Variants of a minibinder against a DUF1642 domain-containing protein

The target was a DUF1642 domain-containing protein from Pseudomonadota.

Target sequence: MMDKNKIVDQISFINDKKPTENIIFNFHTWVEIIKAIMVKYANKSEDEAESLMFSSPLVKNALDGYMAIVVRCHELEYHWAMELAYGEQYWQKGISSQEPDDYLMWDEKYRKDHNLAEESFVFSD

Starting binder sequence: RRRRRGRRMTEEEIDEYAEENPENDDAIAIAENVLLSAGDLEEGRRRVDRLRRLVEQFRREAQ

In silico complex, binder last:
């Protein structure tokens, strides 16, 4: 069972091969957004969304290292939510991989309304 | 501060992730997922096939 005490914002990861590069991972925000997308766009209850999140290697292995974060930031939270809700290659099952037209506005408002971080991933310059 | 929305992963980054985790099937599945979601399905399939061959090589080297 995943240690939920590790689901926090502001986790720093340094690229061991290029130590001037780092990512701040807002893990709690990322988890909450993915759950919210499943509830809003994938017809999941909050309990179903939470169960899907915490039974998945996507979440369980999220803190494994810098490259685990890099891979996860490649896709929008919408993609991960649809993958969890509908399964592997969901776009071949009639579920669009294109985020809904209202998604970006909804995402921004949801983060503000729920006191979540503005961004799930923050890269250093 | 810029918002990052699914920063495009280079083939080098995917290869590096697989090399670090060659026997971790969950990690490889996540890497393949990213390759397949990139839009062009036939290109995604070619990239997954290439990655699978590379993972087999890494696994042999890890023995």
């Amino acid at each position: 069972m995943m240690d939920k005490n590790k689901i926090v914002d502001q986790i720093s990861f340094i690229n061991d091969k290029k130590p001037t590069e780092n990512i701040i991972f807002n893990f709690h925000t990322w988890v909450e957004i993915i759950k919210a997308i499943m509830v809003k766009y994938a017809n999941k209850s909050e309990d179903e969304a939470e169960s899907l999140m915490f039974s998945s290697p996507l979440v369980k292995n999220a803190l494994d290292g810098y490259m685990a974060i890099v891979v996860r930031c490649h896709e929008l939270e919408y993609h991960w939510a649809m993958e969890l809700a509908y399964g592997e290659q969901y776009w071949q099952k009639g579920i669009s991989s294109q985020e809904p037209d209202d998604y970006l506005m909804w995402d921004e408002k949801y983060r503000k309304d729920h006191n979540l971080a503005e961004e799930s991933f923050v890269f250093s310059d | 501060r810029r918002r990052r929305r699914g920063r495009r992963m280079t083939e080098e980054e995917i290869d590096e992730y697989a090399e670090e985790n060659p026997e971790n099937d969950d990690a490889i599945a996540i890497a393949e997922n990213v390759l397949l979601s990139a839009g062009d399905l036939e290109e995604g399939r070619r990239r997954v096939d290439r990655l699978r061959r590379l993972v087999e090589q890494f696994r042999r080297e890890a023995q």

All structures and effects on binding described here came from computed models of the complex, and none was measured.

1. The first variant carried E13->H, and its predicted affinity for the target worsened. In the starting design, E13 sat in the binder's first helix and rested against target M67. With histidine there, the binder could not be placed reliably on the target, so no new contacts were available to explain the decline. E13 was kept.

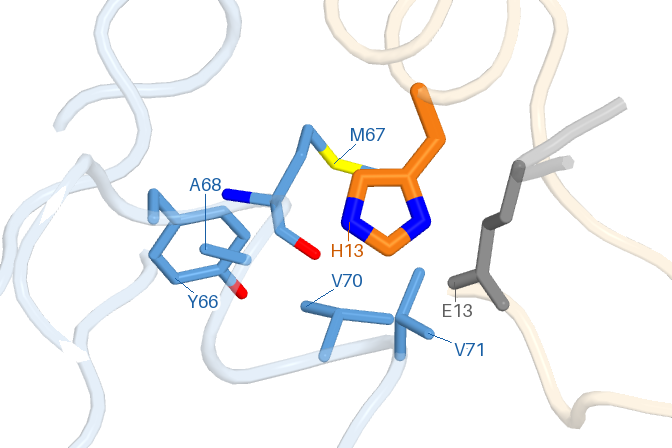
E13->H laid onto the earlier design's pose, with the old side chain in gray, the new one in orange, and target Y66, M67, A68, V70 and V71 in blue. In every panel, a dashed line is a polar contact in that particular model; the description keeps to bonds found in a majority of the models.

2. E23->T left the design a weaker binder in the prediction. E23 lay in a binder loop and had no lasting contact with the target, yet the threonine variant gave no dependable binding arrangement. The contacts did not explain this, although an indirect effect on the loop's shape was possible. The starting design remained the best so far.

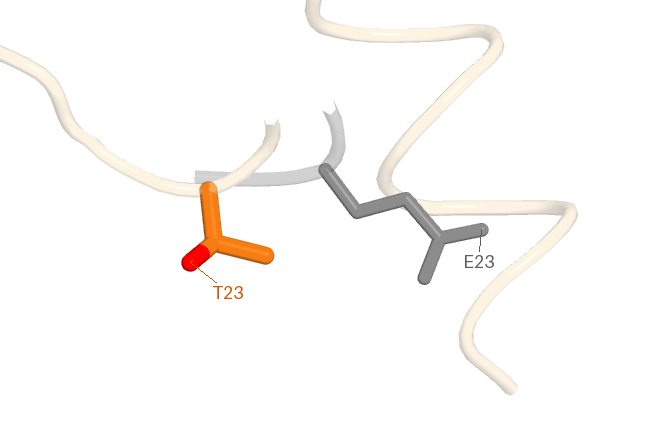
E23->T on the binder, with no target residue close enough to be drawn.

3. With A38->Q on the binder, predicted binding went far up against the best design so far. The alanine, in the loop after the second helix, had made no regular contact, whereas glutamine hydrogen-bonded to the backbone of target H74. Elsewhere, binder E13 gained a hydrogen bond to target H74, and binder E12 and E19 formed salt bridges with target K18 and K17, respectively. Binder E16 lost its salt bridge to target K17, while binder Y17 and V34 lost contact with target A68 and H74, respectively. The longer side chain probably supplied an anchor around which the interface resettled. Q38 was carried forward.

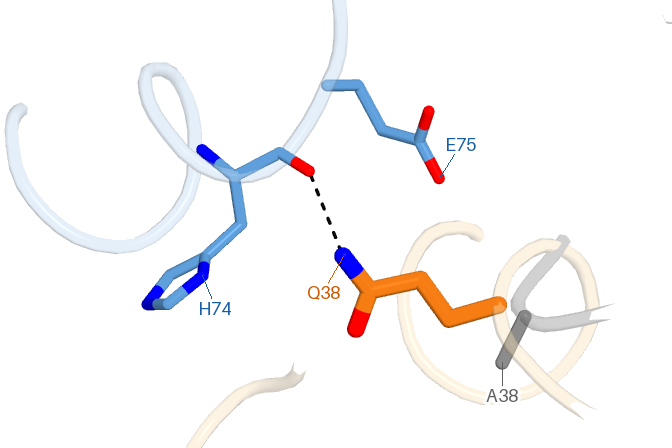
A38->Q beside target H74 and E75.

4. The V34->L form of the binder was predicted to grip the target far less tightly. V34, in the second helix, had nestled against target V71, E75 and W80, and the leucine variant had no trustworthy pose. Leucine is also hydrophobic but reaches farther and branches differently, which suggested a site with little spare room. V34 stayed.

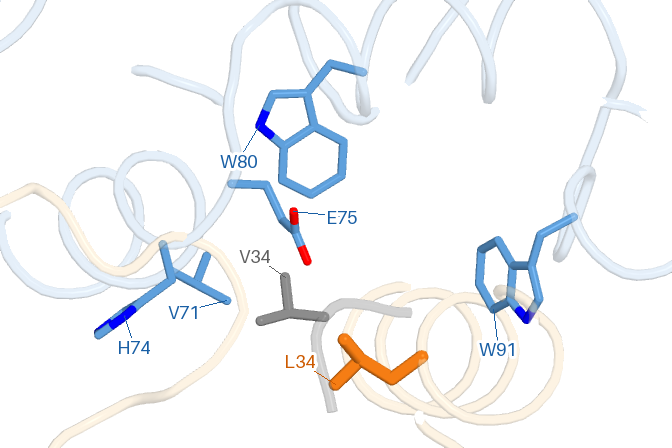
V34->L laid onto the earlier design's pose, among target V71, H74, E75, W80 and W91.

5. The next substitution was E12->F, and modelled affinity worsened. E12, in the binder's first helix, had formed a salt bridge with target K18, which phenylalanine only grazed. Giving up a charge pair for a ring with almost nothing to lie against was the likely cost. E12 was retained.

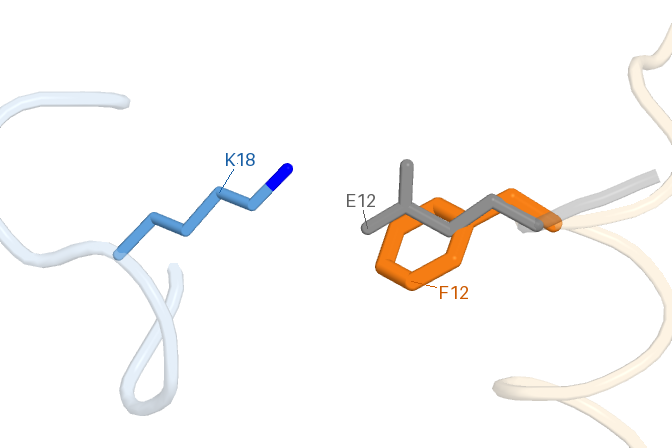
E12->F next to target K18.

6. E16->N made the design a stronger predicted binder. E16, also in the first helix, had lain against target K17 and M67, by this stage without a salt bridge. Asparagine preserved that packing and added a hydrogen bond to target K17, so its shorter, neutral side chain may have been better placed to meet the lysine. N16 joined Q38 in the best design so far.

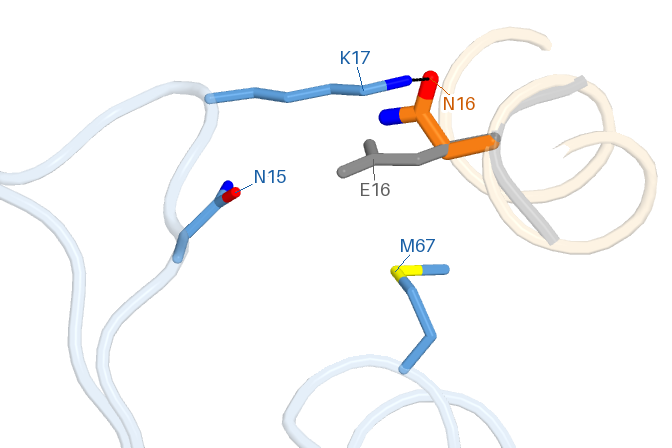
E16->N with target N15, K17 and M67.

7. With R5->G on the binder, computed binding went down. In the binder's N-terminal loop, R5 had leaned on target L76 and formed a salt bridge with target E77, though it also sat near the like charge of target R111. Glycine only brushed target H74 and L76. Binder G6 gained a backbone-to-backbone hydrogen bond with target H74, and binder E20 bonded to the backbone of target M67, but these apparently did not make up for the missing arginine side chain. R5 was kept.

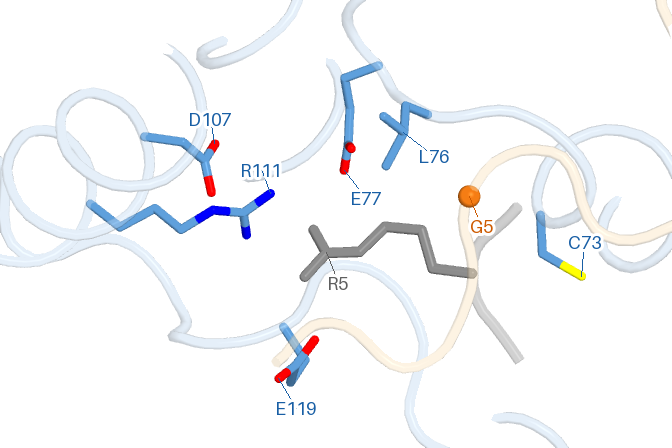
R5->G with target C73, L76, E77, D107, R111 and E119.

8. The I30->M form was expected to hold the target much less tightly. I30, in the binder's second helix, had packed against a hydrophobic patch made of target P57, V71 and W80. With methionine, the binder's position became uncertain. Hydrophobic character alone seemed insufficient, and the patch may have preferred the stiffer, branched shape of isoleucine. The substitution was dropped.

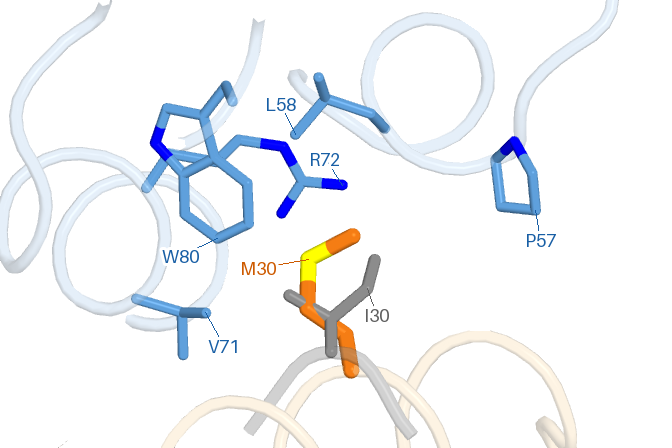
I30->M among target P57, L58, V71, R72 and W80.

9. The following variant carried R7->Y, and predicted affinity was about maintained. R7, in the binder's N-terminal loop, had hydrogen-bonded to target H74 through its own backbone. Tyrosine kept that bond and also lay against the histidine, to no evident benefit. A bond made by the main chain can survive a change of side chain, which probably accounted for the tolerance. The best design so far kept R7.

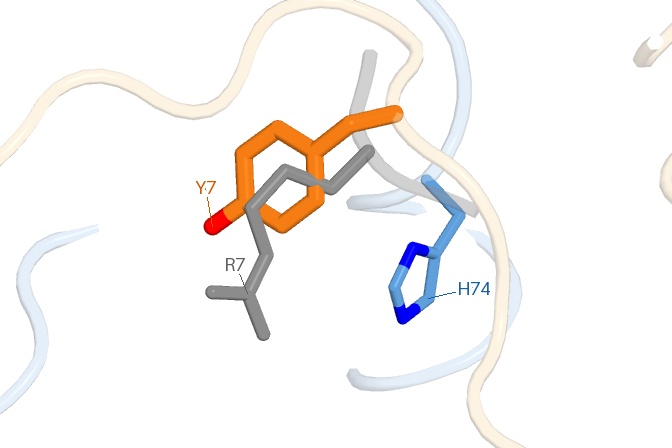
R7->Y beside target H74.

10. Q38->A left the design a far weaker binder in the model. Returning this loop position to alanine removed the amide that had reached the backbone of target H74, and no convincing pose remained. This supported the importance of the glutamine, even with binder N16 now in place. Q38 stayed.

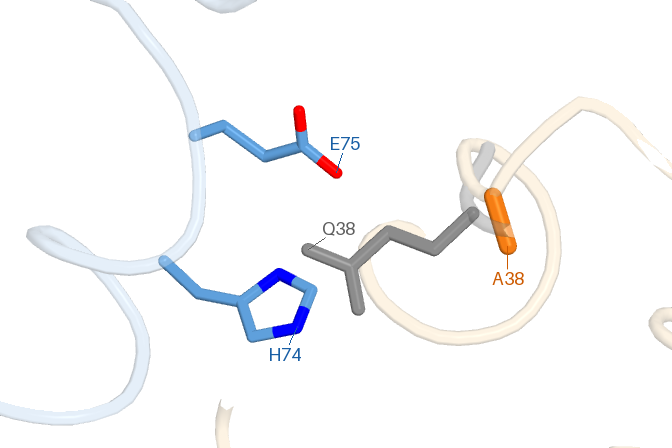
Q38->A with target H74 and E75.

11. With Q38->N on the binder, predicted binding fell far below that of the best design so far. Asparagine offered the same amide with which glutamine had bonded to the backbone of target H74, but on a chain one carbon shorter, and the complex could not be modelled with confidence. Together with the alanine result, this suggested that the position needed reach as well as a hydrogen-bonding group. Q38 was again retained.

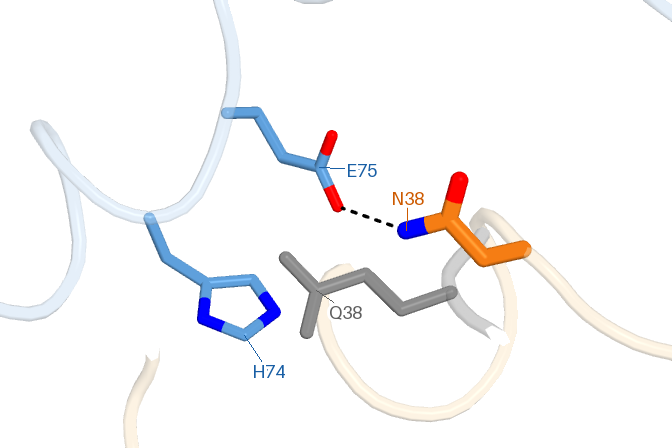
Q38->N next to target H74 and E75.

12. The V34->R form was predicted to grip the target far more loosely. Valine's packing from the second helix against target V71, E75 and W80 gave way to an unresolved binding arrangement. Although arginine could in principle have paired with target E75, it fared as leucine had, and excess size was the simplest inference covering both. V34 was kept.

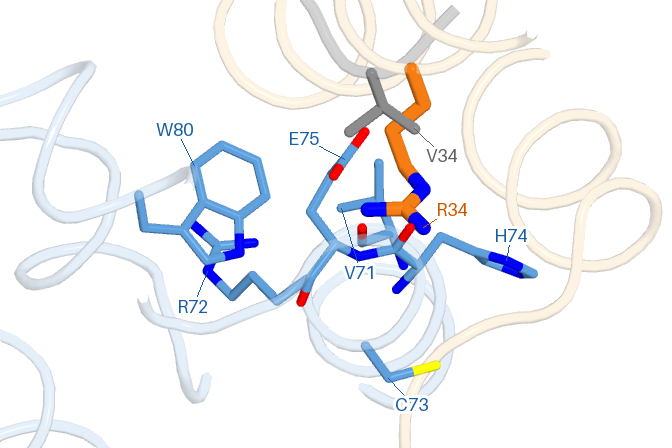
V34->R laid onto the earlier design's pose, with target V71, R72, C73, H74, E75 and W80.

13. Next came R4->H, and computed affinity stayed about the same. R4, in the binder's N-terminal loop, had rested on target F123. Histidine held that contact and also touched target C73, so either side chain appeared able to provide the modest packing found here. The substitution was not carried forward.

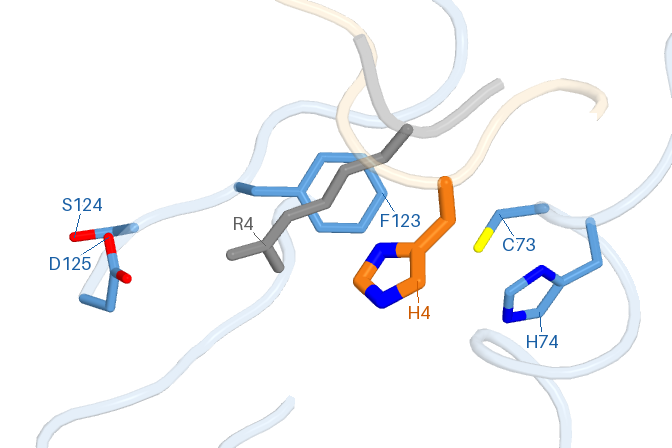
R4->H with target C73, H74, F123, S124 and D125.

14. R8->L left the design a stronger binder by prediction. R8, in the same loop, had made a hydrogen bond from its backbone to target H74, whereas leucine made only glancing contact with that residue. The contacts therefore did not explain the gain. Removing a charge from an arginine-rich stretch might have changed how the loop lay, but that was conjecture. L8 was carried forward with N16 and Q38.

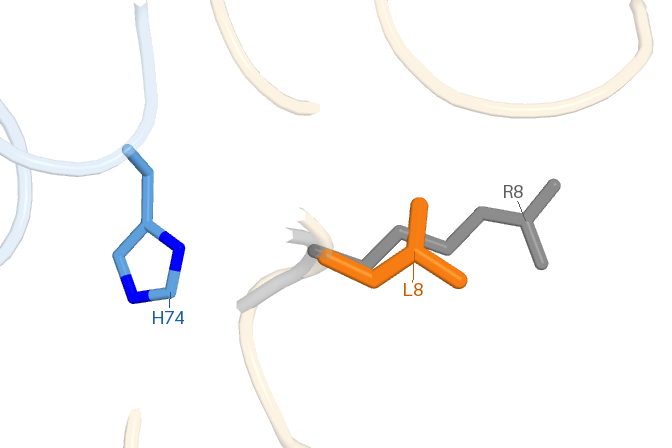
R8->L beside target H74.

15. With I30->E on the binder, modelled binding went sharply down. Glutamate formed a salt bridge with target R72 in place of isoleucine's packing on target P57, V71 and W80. Farther along the second helix, binder N33 lost its hydrogen bond to target H79 and binder V34 lost contact with target V71. The charge pair seemed a poor exchange for a close nonpolar fit, and as with methionine, the shape of isoleucine appeared hard to replace. I30 stayed.

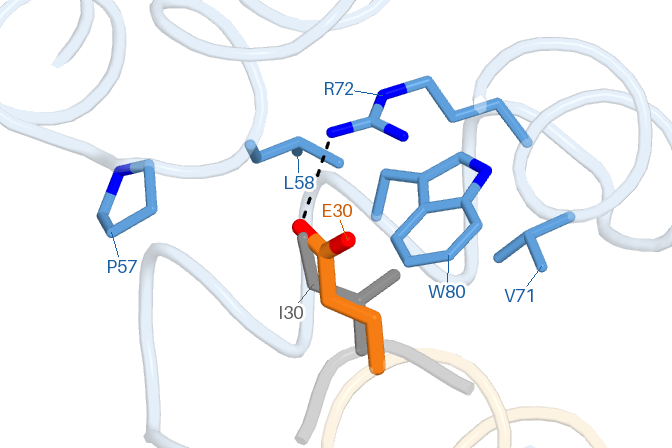
I30->E among target P57, L58, V71, R72 and W80.

16. The R4->Y form was expected to grip the target about as tightly as the best design so far. In that design, binder R4 had a salt bridge with target E119 as well as its contact with target F123. Tyrosine made no persistent contact at all. That these could go at little cost suggested, in line with the histidine variant, that this loop position contributed little. R4 was left in place.

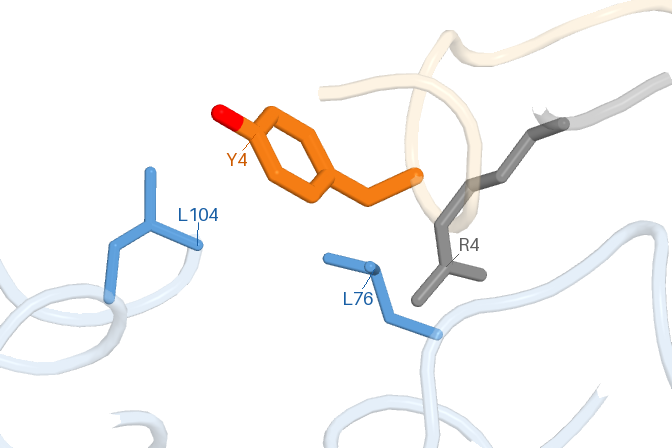
R4->Y with the old binder laid onto the new pose, near target L76 and L104.

17. Another variant carried N16->R, and predicted affinity improved. From the binder's first helix, arginine still lay against target K17 and M67, but it hydrogen-bonded to target N15 where asparagine had bonded to target K17. Binder N33 also gained packing on target E83. The gain came despite the loss of the salt bridges from binder E12 and E19 to target K18 and K17, and of binder E20's contact with target M67. Both improvements at this position added or relocated a hydrogen bond while preserving the packing, and arginine's length may have allowed a better partner. R16 was carried forward.

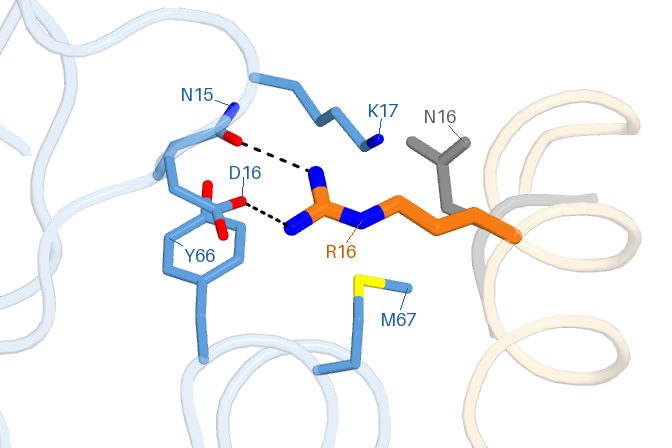
N16->R with target N15, D16, K17, Y66 and M67.

18. M9->L made the design a weaker predicted binder. In the loop just before the binder's first helix, leucine touched target V71 and H74, as methionine had. The differences lay elsewhere: binder E13 gained contact with target M67, while binder I30 and V34 both came away from target V71. The branched side chain may have shifted the binder enough to loosen the second helix's fit. M9 was kept.

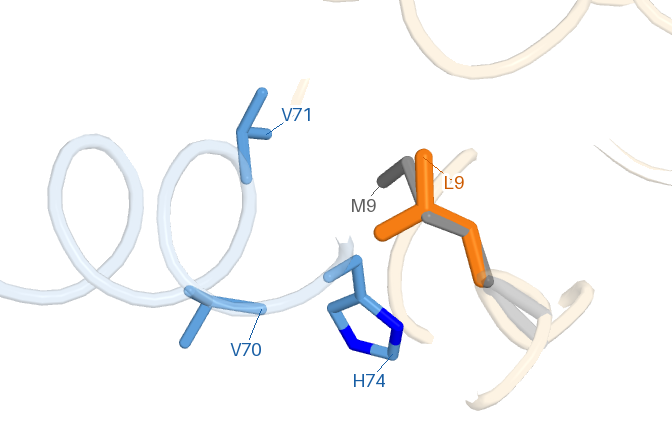
M9->L beside target V70, V71 and H74.

19. With R2->Q on the binder, computed binding was roughly flat against the best design so far. Near the binder's N-terminus, R2 had packed and formed a salt bridge with target D107 and hydrogen-bonded to the backbone of target E118, while lying close to the positive charge of target R111. Glutamine merely skimmed target F123. Relief of the repulsion may have offset the lost contacts, or this end of the chain may have mattered little. R2 remained.

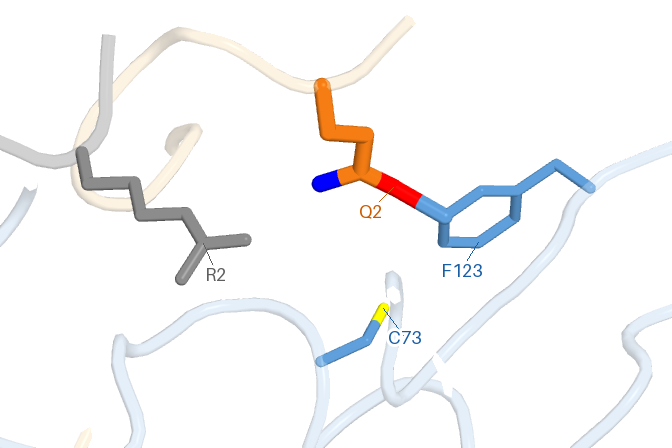
R2->Q with the old binder laid onto the new pose, near target C73 and F123.

The best design overall was variant 17, which differed from the start by R8->L, E16->R (by way of asparagine) and A38->Q. It was predicted to bind far better than the starting design, and its interface was modelled with confidence.

Final binder sequence: RRRRRGRLMTEEEIDRYAEENPENDDAIAIAENVLLSQGDLEEGRRRVDRLRRLVEQFRREAQ

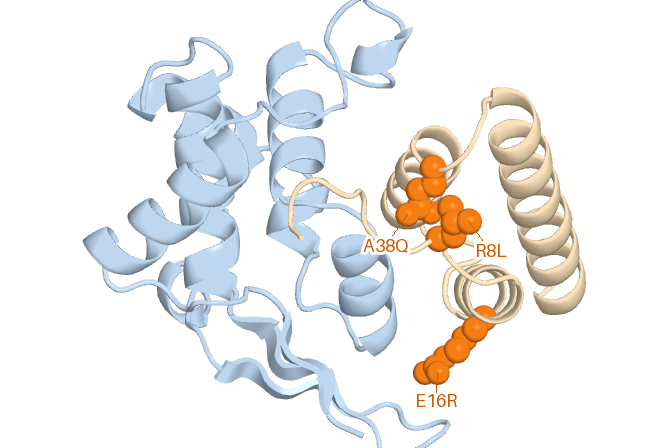
The whole final complex, with the target in pale blue, the binder in pale orange and the side chains that differ from the start as orange spheres.

Taken together, the predictions favored a binder that covered the target's hydrophobic surface around P57, V71 and W80 with closely fitting, beta-branched side chains: isoleucine at binder position 30 and valine at 34. They strongly favored glutamine at binder position 38, apparently because it could reach the backbone of target H74. That histidine was a hub, also meeting binder M9, E13 and the backbone of R7, with methionine preferred to leucine at 9 and glutamate to histidine at 13. Binder Y17 and D26 added packing, N33 bonded to target H79 and E83, and binder S37 bonded to target E75, although none of these binder positions was varied.

At binder position 16, the models preferred a polar side chain that could hydrogen-bond while lying along target K17 and M67, with arginine the best of those tried. They also preferred leucine at binder position 8 and glutamate at 23, for reasons the contacts did not show. Binder positions 2, 4 and 7 tolerated the substitutions tested. The predictions argued against replacing binder R5 with glycine or E12 with phenylalanine, and most strongly against enlarging V34, putting a flexible or charged side chain in place of I30, or shortening Q38.